# Design review: an antibody Fv against a putative endonuclease

The target was a gammaproteobacterial putative endonuclease related to Holliday junction resolvase, possibly a single domain of it.

Target sequence: MDGFQFEAFLVEIFQTIGYEVKETKNTADQGADLFVSRFGKNMVIQAKNYSGSVGNAAVQQAISAKAFYGCDEAMVVTNSYYTKSAKELAGTSGVWLIDREGLQSYLDDYNQKLIEVF

Starting Fv: VH: QVQLVQSGAEVKKPGASVKVSCKAFGYNLTRGYIHWVRQAPGQGLEWVGWINAQNGKTNYAQKFQGRVTMTRDTSISTAYMELSRLRSDDTAVYYCARSEFPGGPFDIWGQGTMVTVSS VL: DIQMTQSPSSVSASVGDRVTIACRASESISNYLNWYQQRPGKAPQLLIYAASSLHSGVPSRFSGSGSGTDFTLTINSLQPEDFATYYCQQTYNDPITFGGGTKLEIK

Folding the sequences together gives this model.
């Protein structure tokens, strides 16, 4: 699955579980890939489809995107795991980190929602 | 269905502790916060604190500092609130509730757990 | 701490009436104001978030208004199921605080 496929996958998941979703076309190389909103709050999401661990750079990108777009929150989502330093930076900066297990949990919510509709 | 299901009613003596569970169904527990709110008989709503279900960080109302501990077990989608050194004025219904964002509303509430503290 | 003052503490009204409930914050909370309905013996349920936005499934006879410090919940054309207690809540800063509640009783 490439980065564009991963972004499309996330769009489908977030829309299905109840978020308003907008993709950004200007930041594909930076992984700043989605805006989601619910309850009058918005969040910028960095999507990282890596075979290895996700480091500080992804968290820094999320922090910068949050400030630039004026979002209430920032999130990084990966099919992998985060380094210790990435977790420490995210904790102090308030960035949400979704790893492989977290992503599976979103996928479980998505699948449950499809069952309810049909 | 997205829902929070709490453990059953408890009767305790002064000085004891109580641990109330809150199990999430139909959504990822690590998405957002679990708040605990209590309501004494015939009274209003009082916020006890929150736990960030992703990282386990907590924030407690000053009134409960040192007596409350909030935890979670993400493998079973369950949050917990433990209140120690119980006294009669801790008698209340204890609710868990979800917020997905800082500053967001509590959009899903558990059914409540009655904790009665009597000698 | 941000104190939420809710008035009146109770109101008696008839089916079909229009009821207005006020909520005042001790300092500006922007639009971080939510309204909940609680039926006797039940958990609170979200009615309105961000001061004026209706939660999914909430009837359009409910509306919210206000910003900053002064907020209002309005129920148009009361129905039998609307007799409950209503709470405002600020989520601007911890500690999260609620108004004292408004009990809406059938006249």
């Amino acid at each position: 699955m490439d980065g564009f496929q991963f972004e499309a996958f996330l769009v489908e998941i977030f829309q299905t579980i109840g978020y308003e979703v907008k993709e950004t076309k200007n930041t594909a190389d930076q992984g700043a890939d989605l805006f989601v909103s619910r309850f009058g709050k918005n969040m910028v999401i960095q999507a990282k489809n890596y075979s290895g661990s996700v480091g500080n750079a992804a968290v820094q990108q999320a922090i910068s995107a949050k400030a630039f777009y004026g979002c209430d929150e920032a999130m990084v989502v990966t099919n992998s795991y985060y380094t210790k330093s990435a977790k420490e930076l995210a904790g102090t900066s308030g960035v949400w980190l979704i790893d492989r297990e977290g992503l599976q949990s979103y996928l479980d919510d998505y699948n449950q929602k499809l069952i309810e509709v049909f | 269905q997205v829902q929070l299901v709490q453990s059953g009613a408890e009767v305790k003596k002064p000085g004891a502790s109580v641990k109330v569970s809150c199990k999430a169904f139909g959504y990822n527990l690590t998405r957002g916060y679990i708040h605990w709110v209590r309501q004494a008989p015939g009274q209003g709503l009082e916020w006890v604190g929150w736990i960030n279900a992703q990282n386990g960080k907590t924030n407690y109302a000053q009134k409960f500092q040192g007596r409350v501990t909030m935890t979670r077990d993400t493998s079973i989608s369950t949050a917990y609130m433990e209140l120690s050194r119980l006294r009669s004025d801790d008698t209340a219904v204890y609710y868990c509730a979800r917020s997905e964002f800082p500053g967001g509303p509590f959009d899903i509430w558990g059914q409540g757990t009655m904790v009665t503290v009597s000698s | 701490d941000i104190q939420m003052t809710q008035s009146p503490s109770s109101v008696s009204a008839s089916v079909g009436d229009r009821v207005t409930i006020a909520c005042r914050a001790s300092e500006s909370i922007s639009n971080y104001l939510n309204w909940y309905q609680q039926r006797p013996g039940k958990a609170p349920q979200l009615l309105i978030y961000a001061a004026s936005s209706l939660h999914s499934g909430v009837p359009s006879r409910f509306s919210g208004s206000g910003s900053g410090t002064d907020f209002t919940l309005t129920i148009n054309s009361l129905q039998p199921e609307d007799f409950a207690t209503y709470y405002c809540q600020q989520t601007y800063n911890d500690p999260i605080t609620f108004g004292g509640g408004t009990k809406l009783e059938i006249k």

The site on the target included a stretch of strand and loop from V36 to M43, carrying the basic R38 and K41 and the aromatic F39. Other strands supplied E73, M75, W96 and L97, loops added Y19, G94 and V95, and helices contributed T92, S105, Y106 and D109, among others.

Binder residues are marked VH or VL and numbered sequentially along each chain, not by an antibody scheme. All structures and binding effects described here were computed, and none was measured in an experiment.

## 1. VH P105A

Predicted affinity decreased with VH P105A, in CDR-H3. Alanine frees a backbone that proline restrains, but neither the variant nor the starting Fv could be placed reliably on the target, so no contact explained the loss. The starting Fv remained the working design.

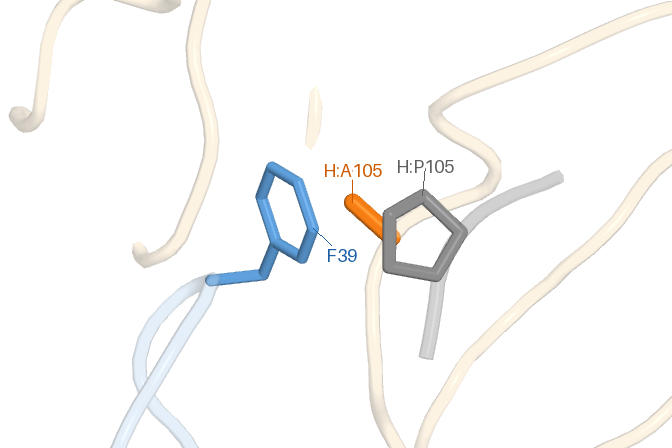
VH P105A is shown with target F39, with the old side chain in gray, the new one in orange and the target in blue. These views use one predicted model apiece and draw its polar contacts as dashes; the text follows the consensus of the predictions, so the two can differ.

## 2. VH E100Q

VH E100Q was computed to be unfavorable. The mutation removed a negative charge from CDR-H3 while keeping nearly the same shape. The charge may have mattered, though without a dependable binding geometry no partner could be assigned to it.

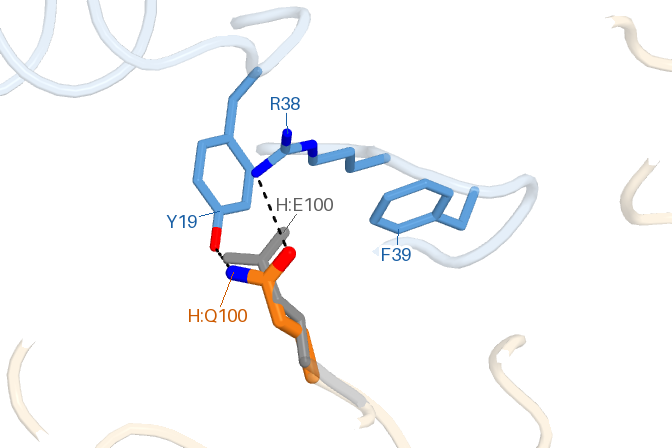
VH E100Q is shown with target Y19, R38 and F39.

## 3. VH R31N and VL Y32R/Y49S

Together, VH R31N and VL Y32R/Y49S were predicted to diminish binding. They took a positive charge from CDR-H1, exchanged a CDR-L1 aromatic ring for a positive charge, and shortened a framework side chain. The binding mode stayed uncertain, and the three effects could not be separated.

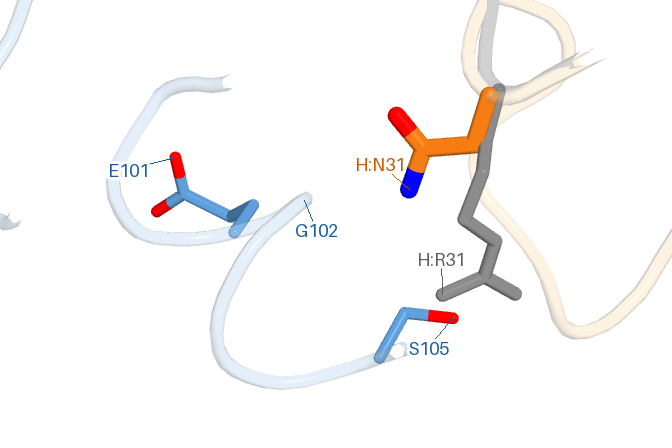
VH R31N is shown with target E101, G102 and S105, with the old binder laid onto the new pose.

## 4. VH D107G

The CDR-H3 mutation VH D107G was predicted to destabilize the complex. Glycine removed a carboxylate and would be expected to loosen the base of the loop. The modelled placement was too uncertain to show whether either change was responsible.

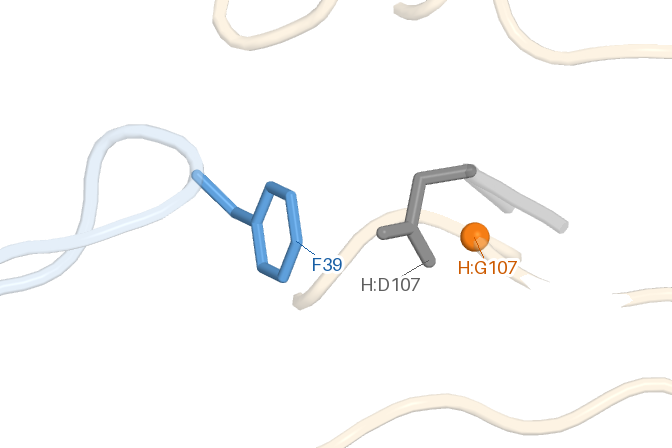
VH D107G is shown with target F39.

## 5. VH F101H

With VH F101H, predicted affinity decreased. A smaller, more polar ring replaced phenylalanine in CDR-H3, again with no trustworthy interface to interpret. The working design was still the starting Fv.

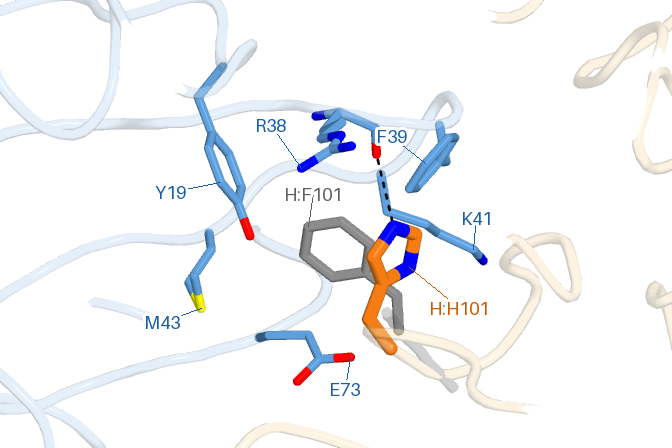
VH F101H is shown with target Y19, R38, F39, K41, M43 and E73.

## 6. VH P102L

VH P102L was predicted to boost binding greatly and entered the working design. The Fv now took up a defined position, in which the backbone of VH L102 hydrogen-bonded to target E73. Proline has no amide hydrogen to offer a carboxylate, so leucine plausibly helped by supplying that donor and allowing CDR-H3 a different shape.

In this arrangement VH Y33 also hydrogen-bonded to target E73, VH F101 lay against target R38, K41, M43 and E73, and residues from both chains gathered around target F39.

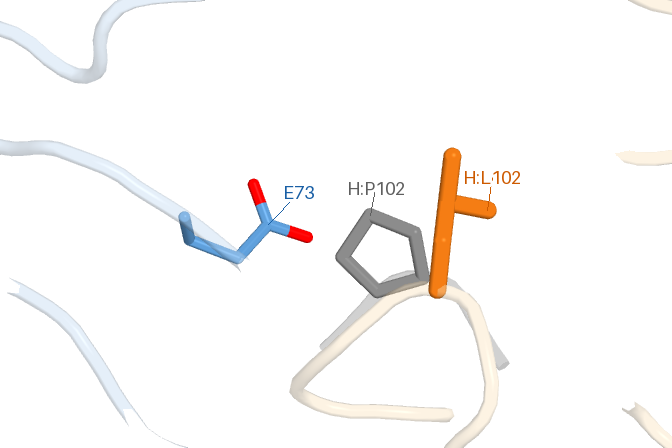
VH P102L is shown with target E73.

## 7. VH G103Y

VH G103Y was computed to be strongly unfavorable. The glycine had only grazed target K41, and with tyrosine in its place the Fv no longer had a well-defined position. This part of CDR-H3 may have lacked room for a ring, or needed a backbone conformation that glycine adopts easily.

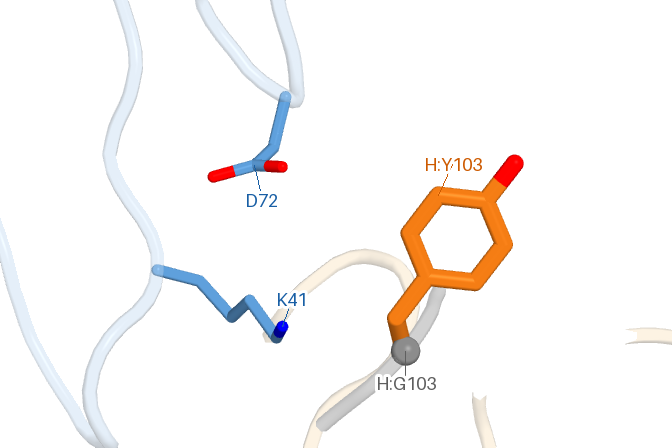
VH G103Y is shown with target K41 and D72, with the variant laid onto the earlier design's pose.

## 8. VL Y49H

The framework mutation VL Y49H was predicted to diminish binding. Histidine rested against target F39 as tyrosine had, but contacts changed elsewhere. VH F101 gained contact with target Y19, and VL Y32 gained a hydrogen bond to the backbone of target G40. Meanwhile, VH N28 and VH R31 lost their hydrogen bonds to target S105, and VH D107 left target F39. The cost may therefore have come from a readjustment across the interface.

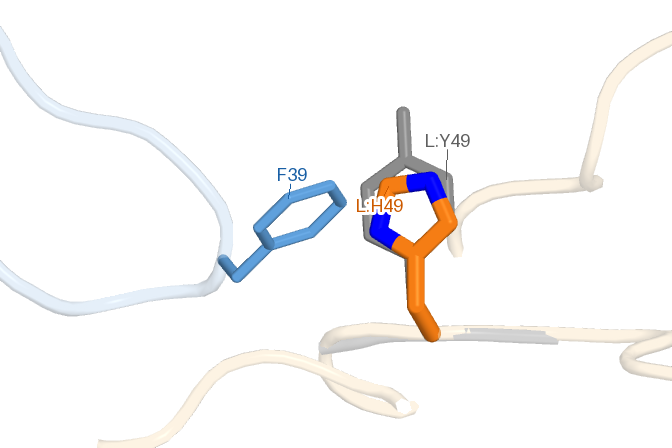
VL Y49H is shown with target F39, with the old binder laid onto the new pose.

## 9. VH Y33L

Predicted affinity decreased sharply with VH Y33L, in CDR-H1. Tyrosine had both leaned on target W96 and hydrogen-bonded to target E73. Leucine kept only the first contact, and the bond from VH R31 to the backbone of target S105 also disappeared. Hydrophobic contact alone seemed insufficient here, probably because the target's carboxylate lost a polar partner.

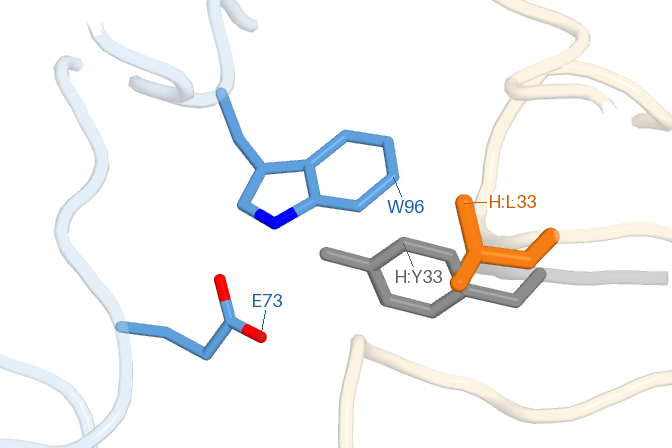
VH Y33L is shown with target E73 and W96.

## 10. VH P105S

VH P105S was predicted to destabilize the complex. The proline ring had sat against target F39, which serine scarcely reached. Since alanine also fared worse in trial 1, proline probably offered something both small residues lacked: a broader nonpolar face for the aromatic ring, a stiffer loop, or both.

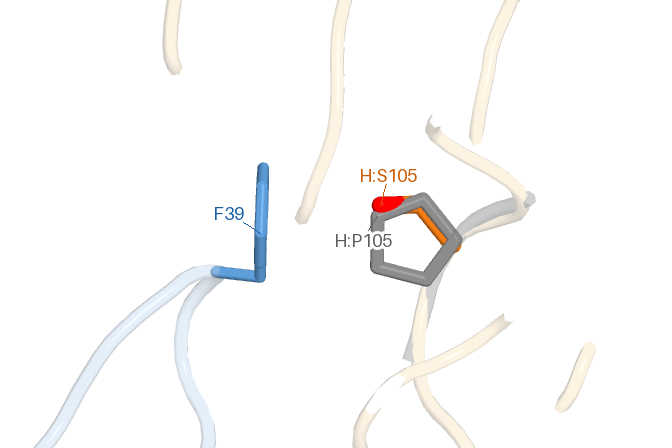
VH P105S is shown with target F39.

## 11. VH G32D/Y33L and VL Y32R

Combining VH G32D/Y33L with VL Y32R was computed to be highly unfavorable. Beforehand, VH G32 had brushed target W96, VH Y33 had engaged target E73 and W96, and VL Y32 had lain along target K41 and hydrogen-bonded to it. Afterward, the Fv could not be positioned reliably.

VH Y33L had already been costly alone. An arginine beside the target's lysine and an aspartate beside its tryptophan may have added to the damage, but neither was tested separately.

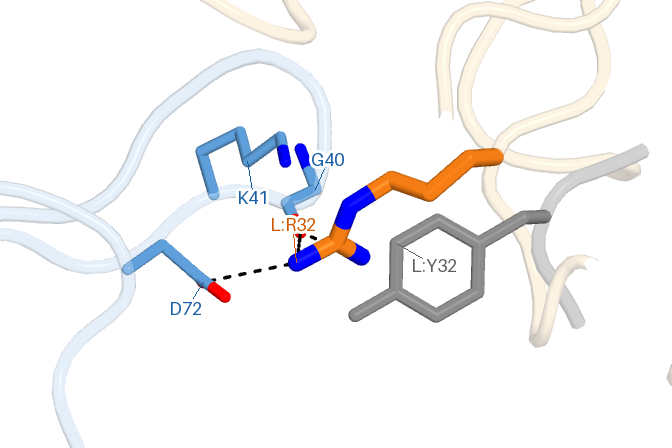
VL Y32R is shown with target G40, K41 and D72.

## 12. VL Y92D

Predicted affinity increased with VL Y92D, which joined VH P102L in the working design. Neither residue at this CDR-L3 position touched the target consistently, and VL Y32 lost its hydrogen bond to target K41, so the contacts did not explain the gain. Longer-range attraction to the target's basic R38 and K41 was one possibility.

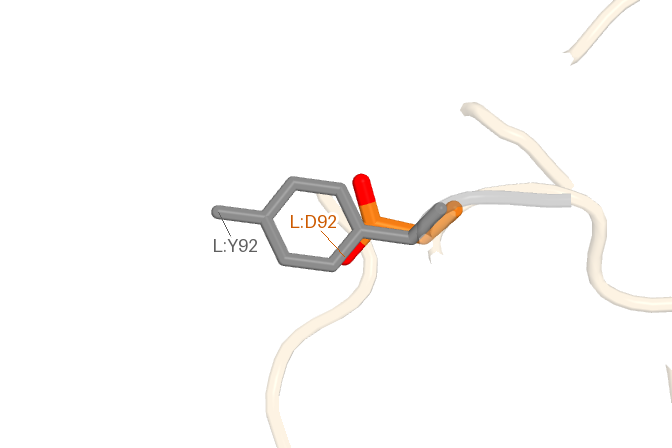
VL Y92D is shown with no target residue close enough to be drawn.

## 13. VL Y49N

VL Y49N was predicted to diminish binding. Asparagine kept the contact with target F39, leaving no evident cause for the loss. Like histidine in trial 8, it is smaller and more polar than tyrosine, and may have been a poorer neighbor for a phenyl ring.

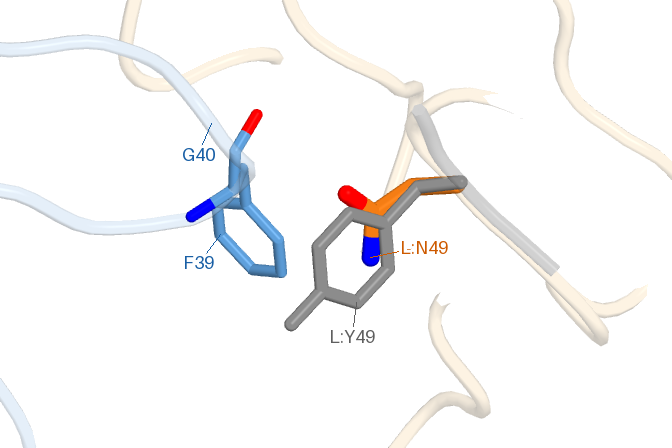
VL Y49N is shown with target F39 and G40.

## 14. VH L102P and VL H55D/N93S

VH L102P with VL H55D/N93S was predicted to destabilize the complex severely. The restored proline touched target E73 but lacked leucine's backbone hydrogen bond to it. In CDR-L2, VL D55 kept little of histidine's contact with target F39, while VL position 93 had no lasting contact before or after.

VH Y33 also lost its bond to target E73, and VH R31 its bond to the backbone of target S105. New contacts from VH F101 to target Y19 and from VL Y32 to target K41 did not compensate. Trial 6 made the proline the likeliest cause, although the VL mutations could have contributed.

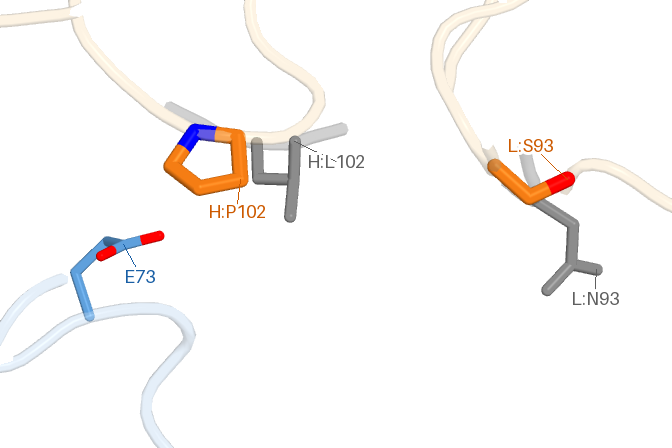
VH L102P and VL N93S are shown with target E73.

## 15. VH Y33K/F101D and VL Y49I

VH Y33K/F101D with VL Y49I was predicted to stabilize the complex, and all three mutations were carried into the working design. VH K33 kept the contact with target W96 and replaced tyrosine's hydrogen bond to target E73 with a salt bridge. Lysine's hydrocarbon stem and charged tip apparently served both roles, where leucine had served one.

VH D101 gave up phenylalanine's contacts with target R38, K41, M43 and E73. It instead lay against target W96 and hydrogen-bonded to target Y19 and Y106, whose hydroxyls suit a carboxylate. VL I49 no longer held steady contact with target F39.

The whole Fv shifted. VH N55 gained hydrogen bonds to the backbone of target G94 and V95, while the bonds from VH E100 to target Y19 and from the VH L102 backbone to target E73 were lost, as was the contact of VH D107 with target F39. No single mutation could be credited with the net gain.

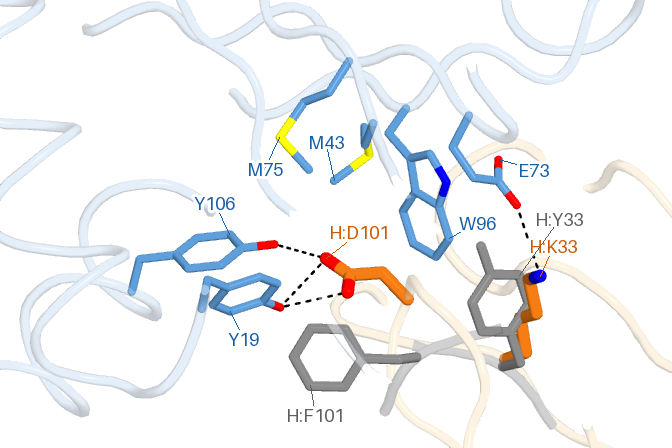
VH Y33K/F101D is shown with target Y19, M43, E73, M75, W96 and Y106, with the old binder laid onto the new pose.

## 16. VH L102I

With VH L102I, predicted affinity decreased steeply. Leucine had nestled among target Y19, V36, S37, R38, K41, N42, M43 and E73, and isoleucine reached all but the last. VH D101 gained contact with target M75 and a backbone hydrogen bond to target W96, and VL Y32 bonded to the backbone of target G40.

These changes hardly accounted for so large a loss. Isoleucine branches closer to the backbone and, like proline, may have restricted the loop or fitted the surface less well. The working design kept leucine.

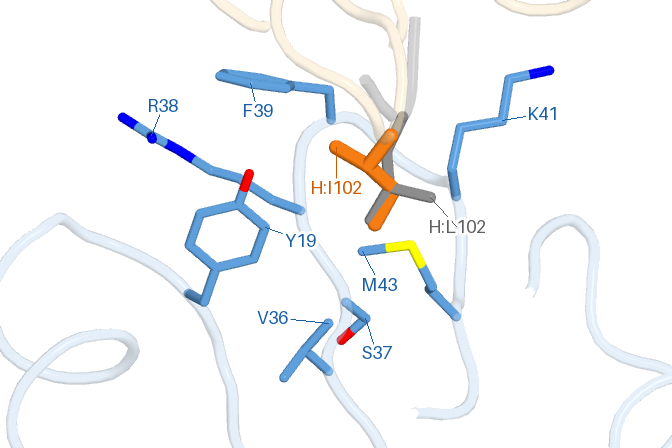
VH L102I is shown with target Y19, V36, S37, R38, F39, K41 and M43.

## The final design and what the target wants

The best design came from trial 15 and carried VH Y33K/F101D/P102L and VL Y49I/Y92D. Its predicted binding was far better than that of the starting Fv, and its interface was modelled with confidence.

Final Fv: VH: QVQLVQSGAEVKKPGASVKVSCKAFGYNLTRGKIHWVRQAPGQGLEWVGWINAQNGKTNYAQKFQGRVTMTRDTSISTAYMELSRLRSDDTAVYYCARSEDLGGPFDIWGQGTMVTVSS VL: DIQMTQSPSSVSASVGDRVTIACRASESISNYLNWYQQRPGKAPQLLIIAASSLHSGVPSRFSGSGSGTDFTLTINSLQPEDFATYYCQQTDNDPITFGGGTKLEIK

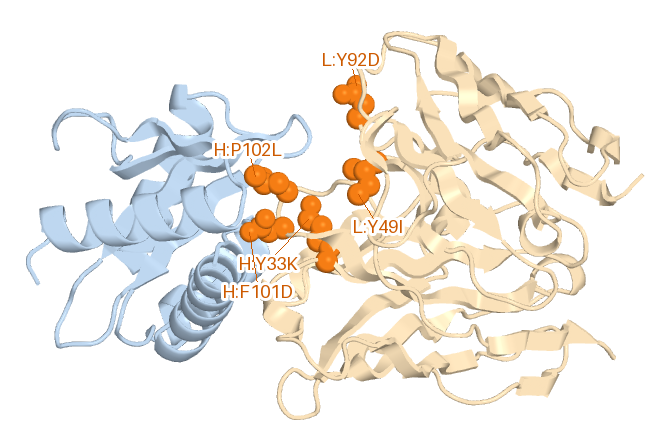
The whole final complex is shown with the target in pale blue, the binder in pale orange and the side chains that differ from the start as orange spheres.

The predictions favored an interface centered on CDR-H3, with the clearest evidence for leucine at VH 102. Beside it, acidic side chains found polar partners: VH E100 formed a salt bridge with target R38, and VH D101 bonded to target Y19 and Y106. VH 33 was best served by a residue able both to lie against target W96 and to donate a hydrogen bond to target E73, as tyrosine and lysine did. VH K33, VH D101 and VL I49 were supported only as a set.

Rings at VH P105 and VL Y32 covered target F39. Aspartate was favored at VL 92, where in the final complex its backbone bonded to target K41. Polar side chains completed the interface: VH R31 bonded to target S105 and paired with target D109, while VH Q54, N55 and K57 bonded to the target backbone at L97, G94/V95 and T92, respectively. Those CDR-H2 residues were never mutated, so their importance rested on modelled contacts alone.

The predictions argued most strongly against proline or isoleucine at VH 102, a bulky ring at VH 103 and a purely hydrophobic residue at VH 33. They also disfavored small replacements for VH P105, histidine or asparagine at VL 49 and, in the starting Fv, histidine at VH 101 or removal of the acid at VH 100 or VH 107.